Interviewer: The target is the HTH LytTR-type domain-containing protein from Cytophagales, and the starting binder is a nanobody. Residue numbers simply count along each chain.
Target sequence: MTTTLPLPHLHFKHHLPFPVQDVMRLDGKGNYTVLTLSDGTQFLSSRSLGIYETIFPESFFRVHKGCIINLEFLQDLDAERHLAILNDGAEVSVSRRRWPELKVRFTD
Starting nanobody sequence: EVQLVESGGGVVQPGGSLRLSCAASGSISSDNIMAWYRQAPGKQRELVALISSDGSTGSADSVKGRFTISRVNAKDTVYLQMNSLRPEDTALYYCYMQQRRGSGFPQYWGQGTLVTVSS

The two are predicted to dock like this:
């Protein structure tokens, strides 16, 4: 018997006191991560940014080594400055390597 | 409920040092993070340094190598040693605690202690 059962509800909220969909962006601070929620609240985490990249849904996109954004909060792109503009007006740098994929995700 | 009381702010010349202290009291869980934030006039409040209850630390790039955060868990007290101070470090410094309580993460702020670095 195979263990190929689907994991449609791989949940990681048991380590966060809020739904993942409330997270607008994650910023790495050395060994810690700051999660900014849609209401502006910041949550400090002792987990590294890389851990969240592996467990968060595909709507979360790593824009550079220090930042992951939630594409559901992405309002616009600035191609001249390589910036992602979030619903709260925050401007986030996007690395050259990550820019082409972000453009595709934004236009879909 | 948690109360945070800061001390150690003051006026110092550029290149000087100060040590800030924050004593936490009340109902403190073993799963918490304590931190220092600062706010300069006309600017947003920013994280300076943080320390978890297990002693792990982090700091903003702007203070790395100059500021050291430490804590004494037995007294629920956090310290910020500030060396090589610069005029741009002038700000109101706030103690902060985030703790895990059930399904919530209550956050507490101190009243702030003023640090002025002037020539």
């Amino acid at each position: 018997m195979t263990t190929t059962l689907p994991l449609p509800h791989l949940h990681f909220k048991h380590h966060l006191p809020f739904p993942v969909q409330d997270v607008m962006r994650l910023d790495g601070k050395g060994n810690y991560t700051v999660l900014t929620l849609s209401d502006g609240t910041q949550f400090l985490s002792s987990r590294s940014l890389g851990i969240y990249e592996t467990i968060f849904p595909e709507s979360f996109f790593r824009v550079h080594k220090g930042c992951i954004i939630n594409l559901e909060f992405l309002q616009d792109l600035d191609a001249e400055r390589h910036l992602a503009i979030l619903n709260d007006g925050a401007e986030v740098s996007v690395s050259r390597r990550r820019w082409p994929e972000l453009k595709v995700r934004f236009t879909d | 409920e948690v109360q945070l009381v800061e001390s150690g702010g003051g006026v110092v010349q550029p290149g000087g040092s100060l040590r800030l202290s924050c004593a936490a009291s009340g109902s403190i869980s073993s799963d918490n993070i304590m931190a220092w934030y600062r706010q300069a006039p006309g600017k947003q409040r920013e994280l300076v340094a943080l320390i978890s209850s297990d002693g792990s630390t982090g700091s903003a790039d702007s203070v790395k190598g100059r500021f050291t955060i430490s804590r004494v868990n037995a007294k629920d007290t956090v310290y910020l040693q500030m060396n090589s101070l610069r005029p741009e470090d002038t700000a109101l410094y706030y103690c902060y605690m985030q703790q895990r309580r059930g399904s919530g993460f209550p956050q507490y702020w101190g009243q702030g202690t003023l640090v002025t670095v002037s020539s």

Designer: Every verdict on binding here is read from computed structures; nobody has measured any of it.

Interviewer: The first round makes two mutations in the binder's CDR2, I51T + S56G. Should the pair be considered a gain-of-binding variant?

Designer: Yes, it is predicted to gain binding, so both mutations carry forward into the new parent. Binder residue 51 has no steady target contact before or after. S56 starts with a backbone H-bond to the target's Y32, and G56 keeps only a faint contact there. But the pose shifts: binder Y37 gains an H-bond to target Q42, and binder S52 now packs against Y32 as well as H-bonding to it. Glycine's small size may permit that shift, though the round can't separate the two mutations.

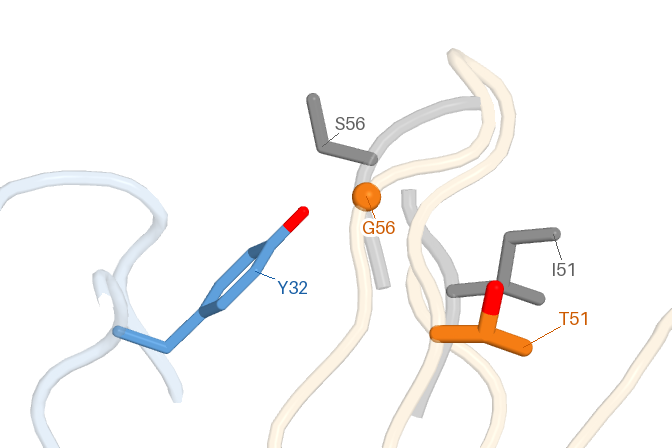
Close-up of S56G and I51T near target residue Y32, with old side chains gray, new ones orange and the target blue. The close-ups each come from a single predicted structure, whose polar contacts are dashed; a bond that most other predictions lack is treated as absent in the text.

Interviewer: Next, S52N in CDR2 + F105L in CDR3. How would you characterise the binding outcome?

Designer: Severely impaired binding, by prediction, so the parent stays. In the parent, S52 H-bonds to and packs on target Y32, while F105 packs on the target's P17 and F43. With both changed, the model finds no pose it can trust. Leucine is greasy but lacks phenylalanine's flat aromatic ring, which may matter beside F43. Still, the two mutations came together, so neither can be blamed outright.

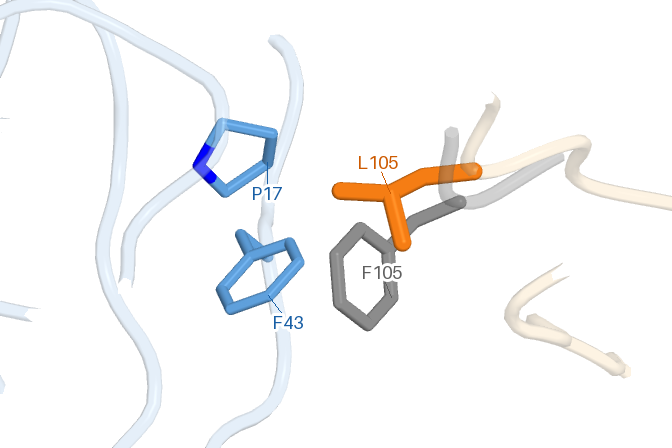
F105L laid onto the earlier pose, beside target residues P17 and F43.

Interviewer: Then G56L in CDR2 + S103D in CDR3. Does that favour binding or disfavour it?

Designer: It disfavours it, according to the prediction, and the parent is kept. L56 leaves Y32 and packs on target S46, while D103 makes only slight contact with P17. The pose shifts again, and binder R100 gains an H-bond to the backbone of target H15. So there are new contacts, yet a worse result. One possible reason is that a greasy leucine gets little from a small, polar serine.

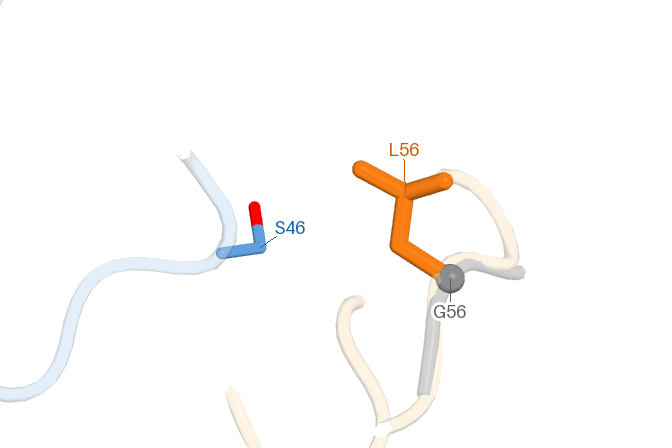
G56L near target residue S46, with the old binder laid onto the new pose.

Interviewer: T57S in CDR2 + Q98L in CDR3: affinity-enhancing, affinity-reducing or affinity-neutral?

Designer: Affinity-reducing, and strongly so in the prediction; the parent stands. T57 has only a slight contact with target Y32. Q98 does more: it packs on the target's F43 and L44, and its side chain H-bonds to the backbone of L44. Leucine can pack but cannot make that H-bond, which probably hurts. The variant has no dependable pose, and the pairing leaves some doubt about which mutation is responsible.

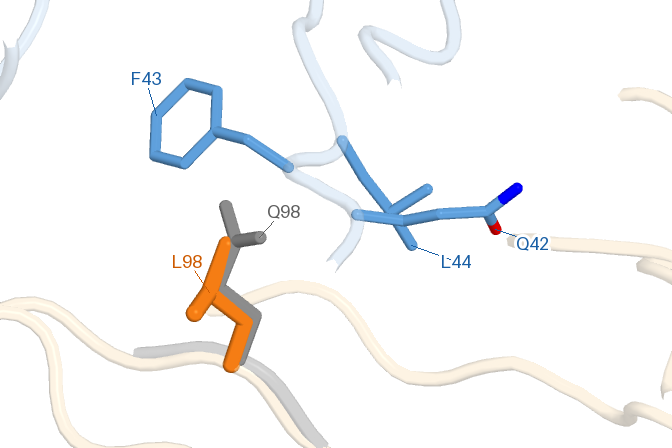
Q98L laid onto the earlier pose, near target residues Q42, F43 and L44.

Interviewer: Now N32Y in CDR1, with T51I + G56S in CDR2. Do these reduce the binder's predicted affinity for the target?

Designer: Yes, affinity is predicted to decrease, so none of the three is kept. Two of them restore the starting residues, I51 and S56. Neither residue 32 nor 51 has a steady target contact in either version. S56 actually packs more fully on target Y32 than G56 does, so the listed contacts don't explain the loss. The result agrees with the first round's preference for T51 and G56 together, but N32Y muddies the comparison.

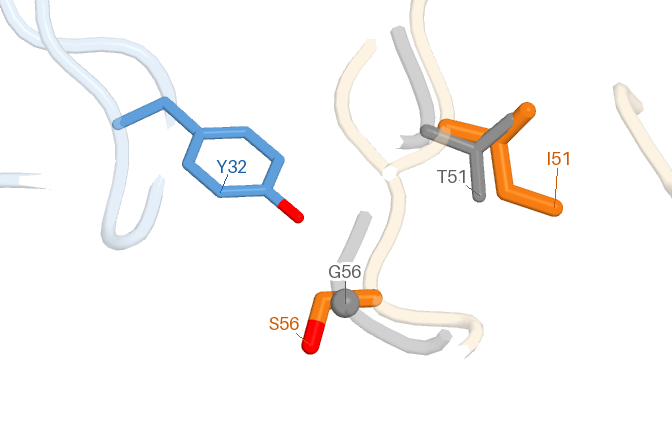
G56S and T51I near target residue Y32.

Interviewer: A single mutation this time: Q107A, in CDR3. Is it a gain-of-binding variant?

Designer: No, it is predicted to lose binding, by a large margin, and Q107 stays. In the parent, the Q107 side chain H-bonds to the backbone of target Q42. Alanine has no polar group to replace that, and the model no longer settles on a reliable pose. Because this mutation is alone, the loss belongs to it.

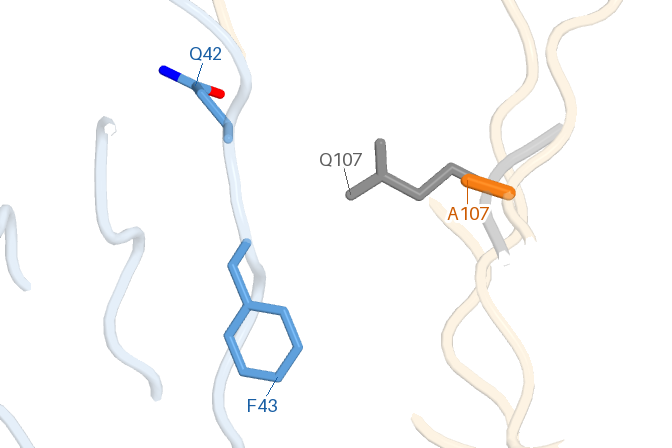
Q107A laid onto the earlier pose, near target residues Q42 and F43.

Interviewer: Back to CDR3's residue 105, now as F105R. What binding outcome do you see?

Designer: Badly impaired binding, again a prediction, and the parent is unchanged. F105 packs on target P17 and F43, a greasy pair. Arginine is long and positively charged, so it is likely a poor substitute there. No pose is convincing for this variant, and here residue 105 is the only thing that changed.

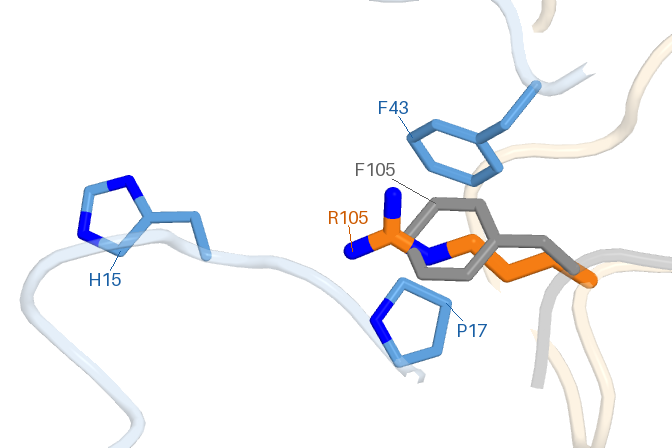
F105R near target residues H15, P17 and F43.

Interviewer: L50Y in CDR2 + Q98Y in CDR3. Does the pair favour binding or disfavour it?

Designer: It strongly disfavours it in the prediction, and the parent remains. L50 normally packs on target Y32 and L44, and Q98 holds F43 and L44. With two tyrosines the binder lands differently: Y50 packs on H9, L10 and F12, while Y98 packs on F18, P19 and D22 and H-bonds to D22. Those contacts look respectable, but the original site is lost. The added bulk may be what displaces the binder, though the round can't say which tyrosine does it.

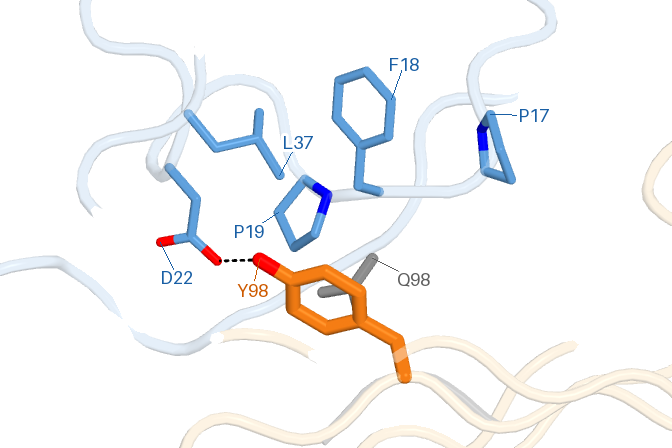
Q98Y among target residues P17, F18, P19, D22 and L37, with the old binder laid onto the new pose.

Interviewer: L50W, then, by itself. How do you categorise it?

Designer: Affinity-reducing, with a large predicted drop, so L50 stays. Tryptophan is greasy too, but far bigger than leucine. The space between target Y32 and L44 probably doesn't accommodate it, as the model gives no pose worth trusting.

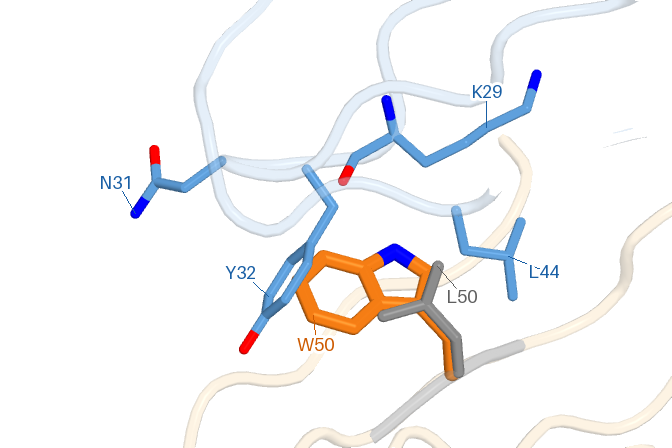
L50W laid onto the earlier pose, near target residues K29, N31, Y32 and L44.

Interviewer: G58A, at the far end of CDR2. Does it reduce affinity?

Designer: No, affinity is predicted to increase, and A58 joins the parent. G58 only grazes target K29, whereas A58 packs on both K29 and Y32. A single methyl group seems enough to add useful contact without crowding.

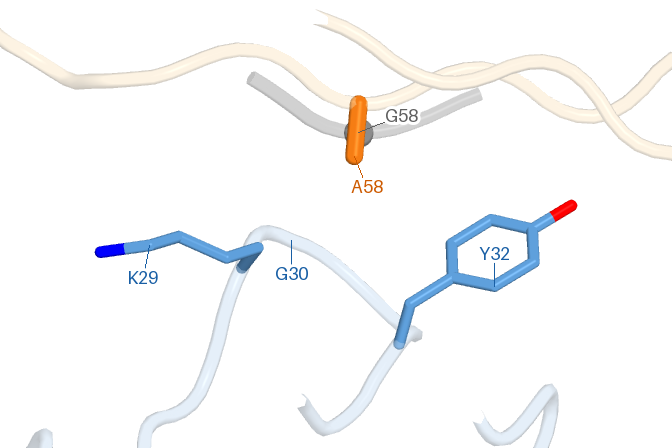
G58A near target residues K29, G30 and Y32.

Interviewer: Three at once: D54S + G56K in CDR2, and Y96F in CDR3. A gain-of-binding variant?

Designer: No, the prediction is a heavy loss of binding, and all three are dropped. D54 and G56 each touch target Y32 only lightly, while Y96 packs on target L44. Afterwards there is no pose to rely on. Swapping D54 for serine and G56 for lysine makes the loop more positive, which may sit badly near the target's K29. Nothing here isolates that from Y96F.

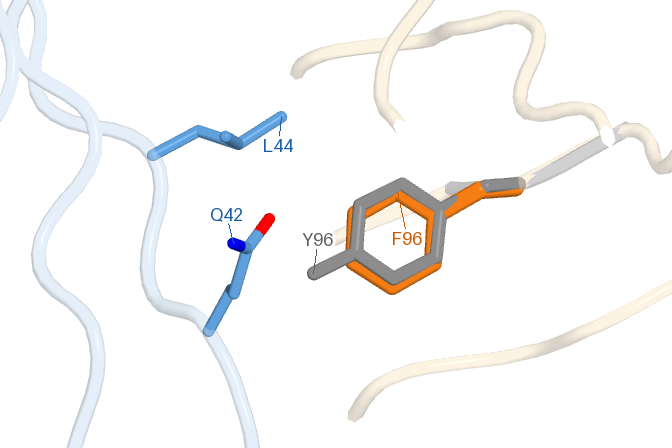
Y96F laid onto the earlier pose, near target residues Q42 and L44.

Interviewer: Another CDR2 triple: S52N + G55N + T57P. What is the binding outcome?

Designer: Improved binding, as predicted, and all three carry forward. N52 keeps the H-bond and packing to target Y32 and adds a backbone H-bond to it. N55 replaces a glycine with no steady contact: its side chain H-bonds to the backbones of target N31 and S46, and it packs on Y32 and S46. P57 gives up a slight touch on Y32, and A58 stops packing on K29. Asparagine's polar side chain suits those exposed backbone groups, a likely contributor, though the three share the credit.

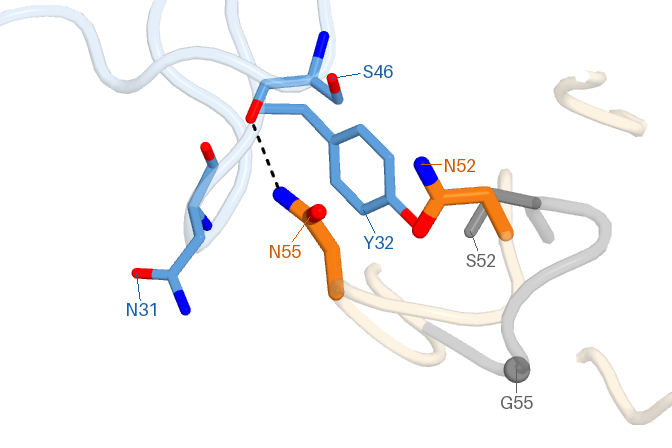
S52N and G55N near target residues N31, Y32 and S46.

Interviewer: Residue 105 once more, as F105G. Favoured or disfavoured?

Designer: Strongly disfavoured, on the computed evidence; the parent keeps F105. Glycine has no side chain, so the packing on target P17 and F43 disappears and residue 105 has no steady contact left. N55 also stops packing on S46. Losing that greasy surface is the likely cause.

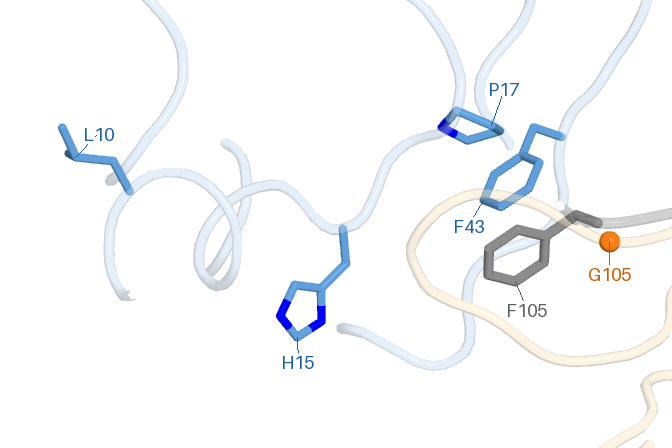
F105G near target residues L10, H15, P17 and F43.

Interviewer: And L50S in CDR2: enhancing, reducing or neutral?

Designer: Affinity-reducing, by a wide predicted margin, so it goes no further. Serine is smaller and more polar than leucine, and probably can't replace its greasy packing on target Y32 and L44. Once more, no pose is credible.

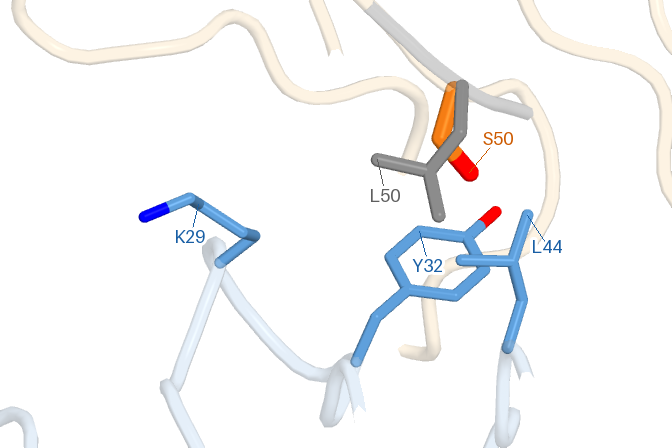
L50S laid onto the earlier pose, near target residues K29, Y32 and L44.

Interviewer: A58Y, with a much larger side chain. Does it reduce affinity?

Designer: Yes, affinity is predicted to decrease, and A58 is retained. Y58 touches more of the target, packing on K29, G30 and Y32, and N55 gains packing on N31. But L50 loses its packing on L44. The bulk at 58 may be paid for at that greasy contact.

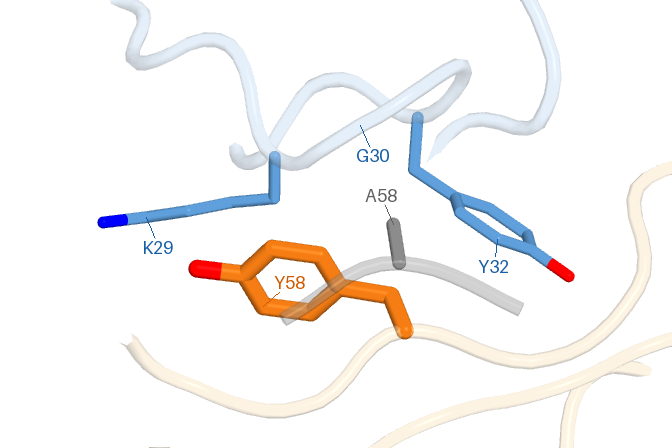
A58Y near target residues K29, G30 and Y32.

Interviewer: The same position with a charge, A58D. Is this a gain-of-binding variant?

Designer: No, it is predicted to lose binding heavily, so the parent stands. That is surprising, since D58 still packs on target Y32 and H-bonds to the backbone of G30, and binder I33 gains packing on S45. The contacts don't explain the drop.

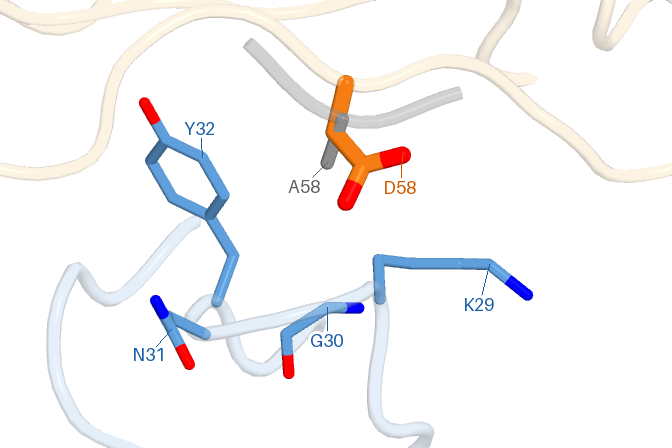
A58D near target residues K29, G30, N31 and Y32.

Interviewer: So which design comes out best?

Designer: The parent from the S52N + G55N + T57P round, which also carries I51T, S56G and G58A. It is predicted to bind far better than the start, with a confident modelled interface.
Final nanobody sequence: EVQLVESGGGVVQPGGSLRLSCAASGSISSDNIMAWYRQAPGKQRELVALTNSDNGPASADSVKGRFTISRVNAKDTVYLQMNSLRPEDTALYYCYMQQRRGSGFPQYWGQGTLVTVSS

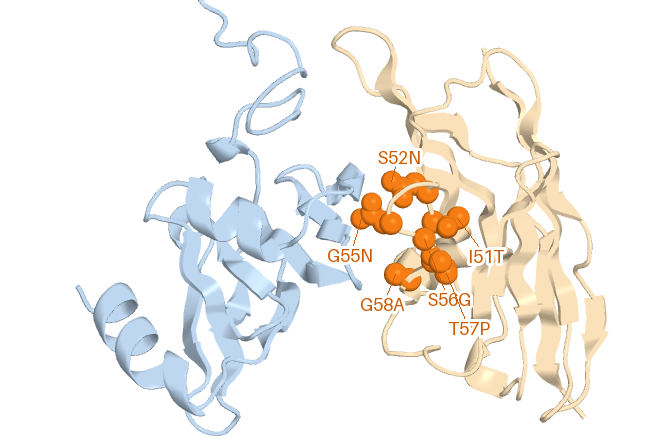
The whole final complex, target pale blue and binder pale orange, with side chains that differ from the start as orange spheres.

Interviewer: What does this target want from a binder?

Designer: The predictions favour a greasy core with polar contacts around it. At 105, keep phenylalanine against target P17 and F43: arginine and glycine each fail alone, and leucine fails alongside S52N. At 50, keep leucine against Y32 and L44, since tryptophan and serine both fail alone. Q107 should keep its H-bond to the backbone of Q42. Q98 probably matters similarly at L44, but both of its replacements came with other mutations.

In CDR2, asparagines at 52 and 55 suit Y32 and the backbones of N31 and S46, though they were tested only as part of a set. Position 56 seems to prefer glycine, with the same caution. At 58, alanine beats glycine, tyrosine and aspartate, so small and uncharged looks best. Above all, avoid judging a mutation by added contacts alone: several variants gain some and are still predicted to bind worse.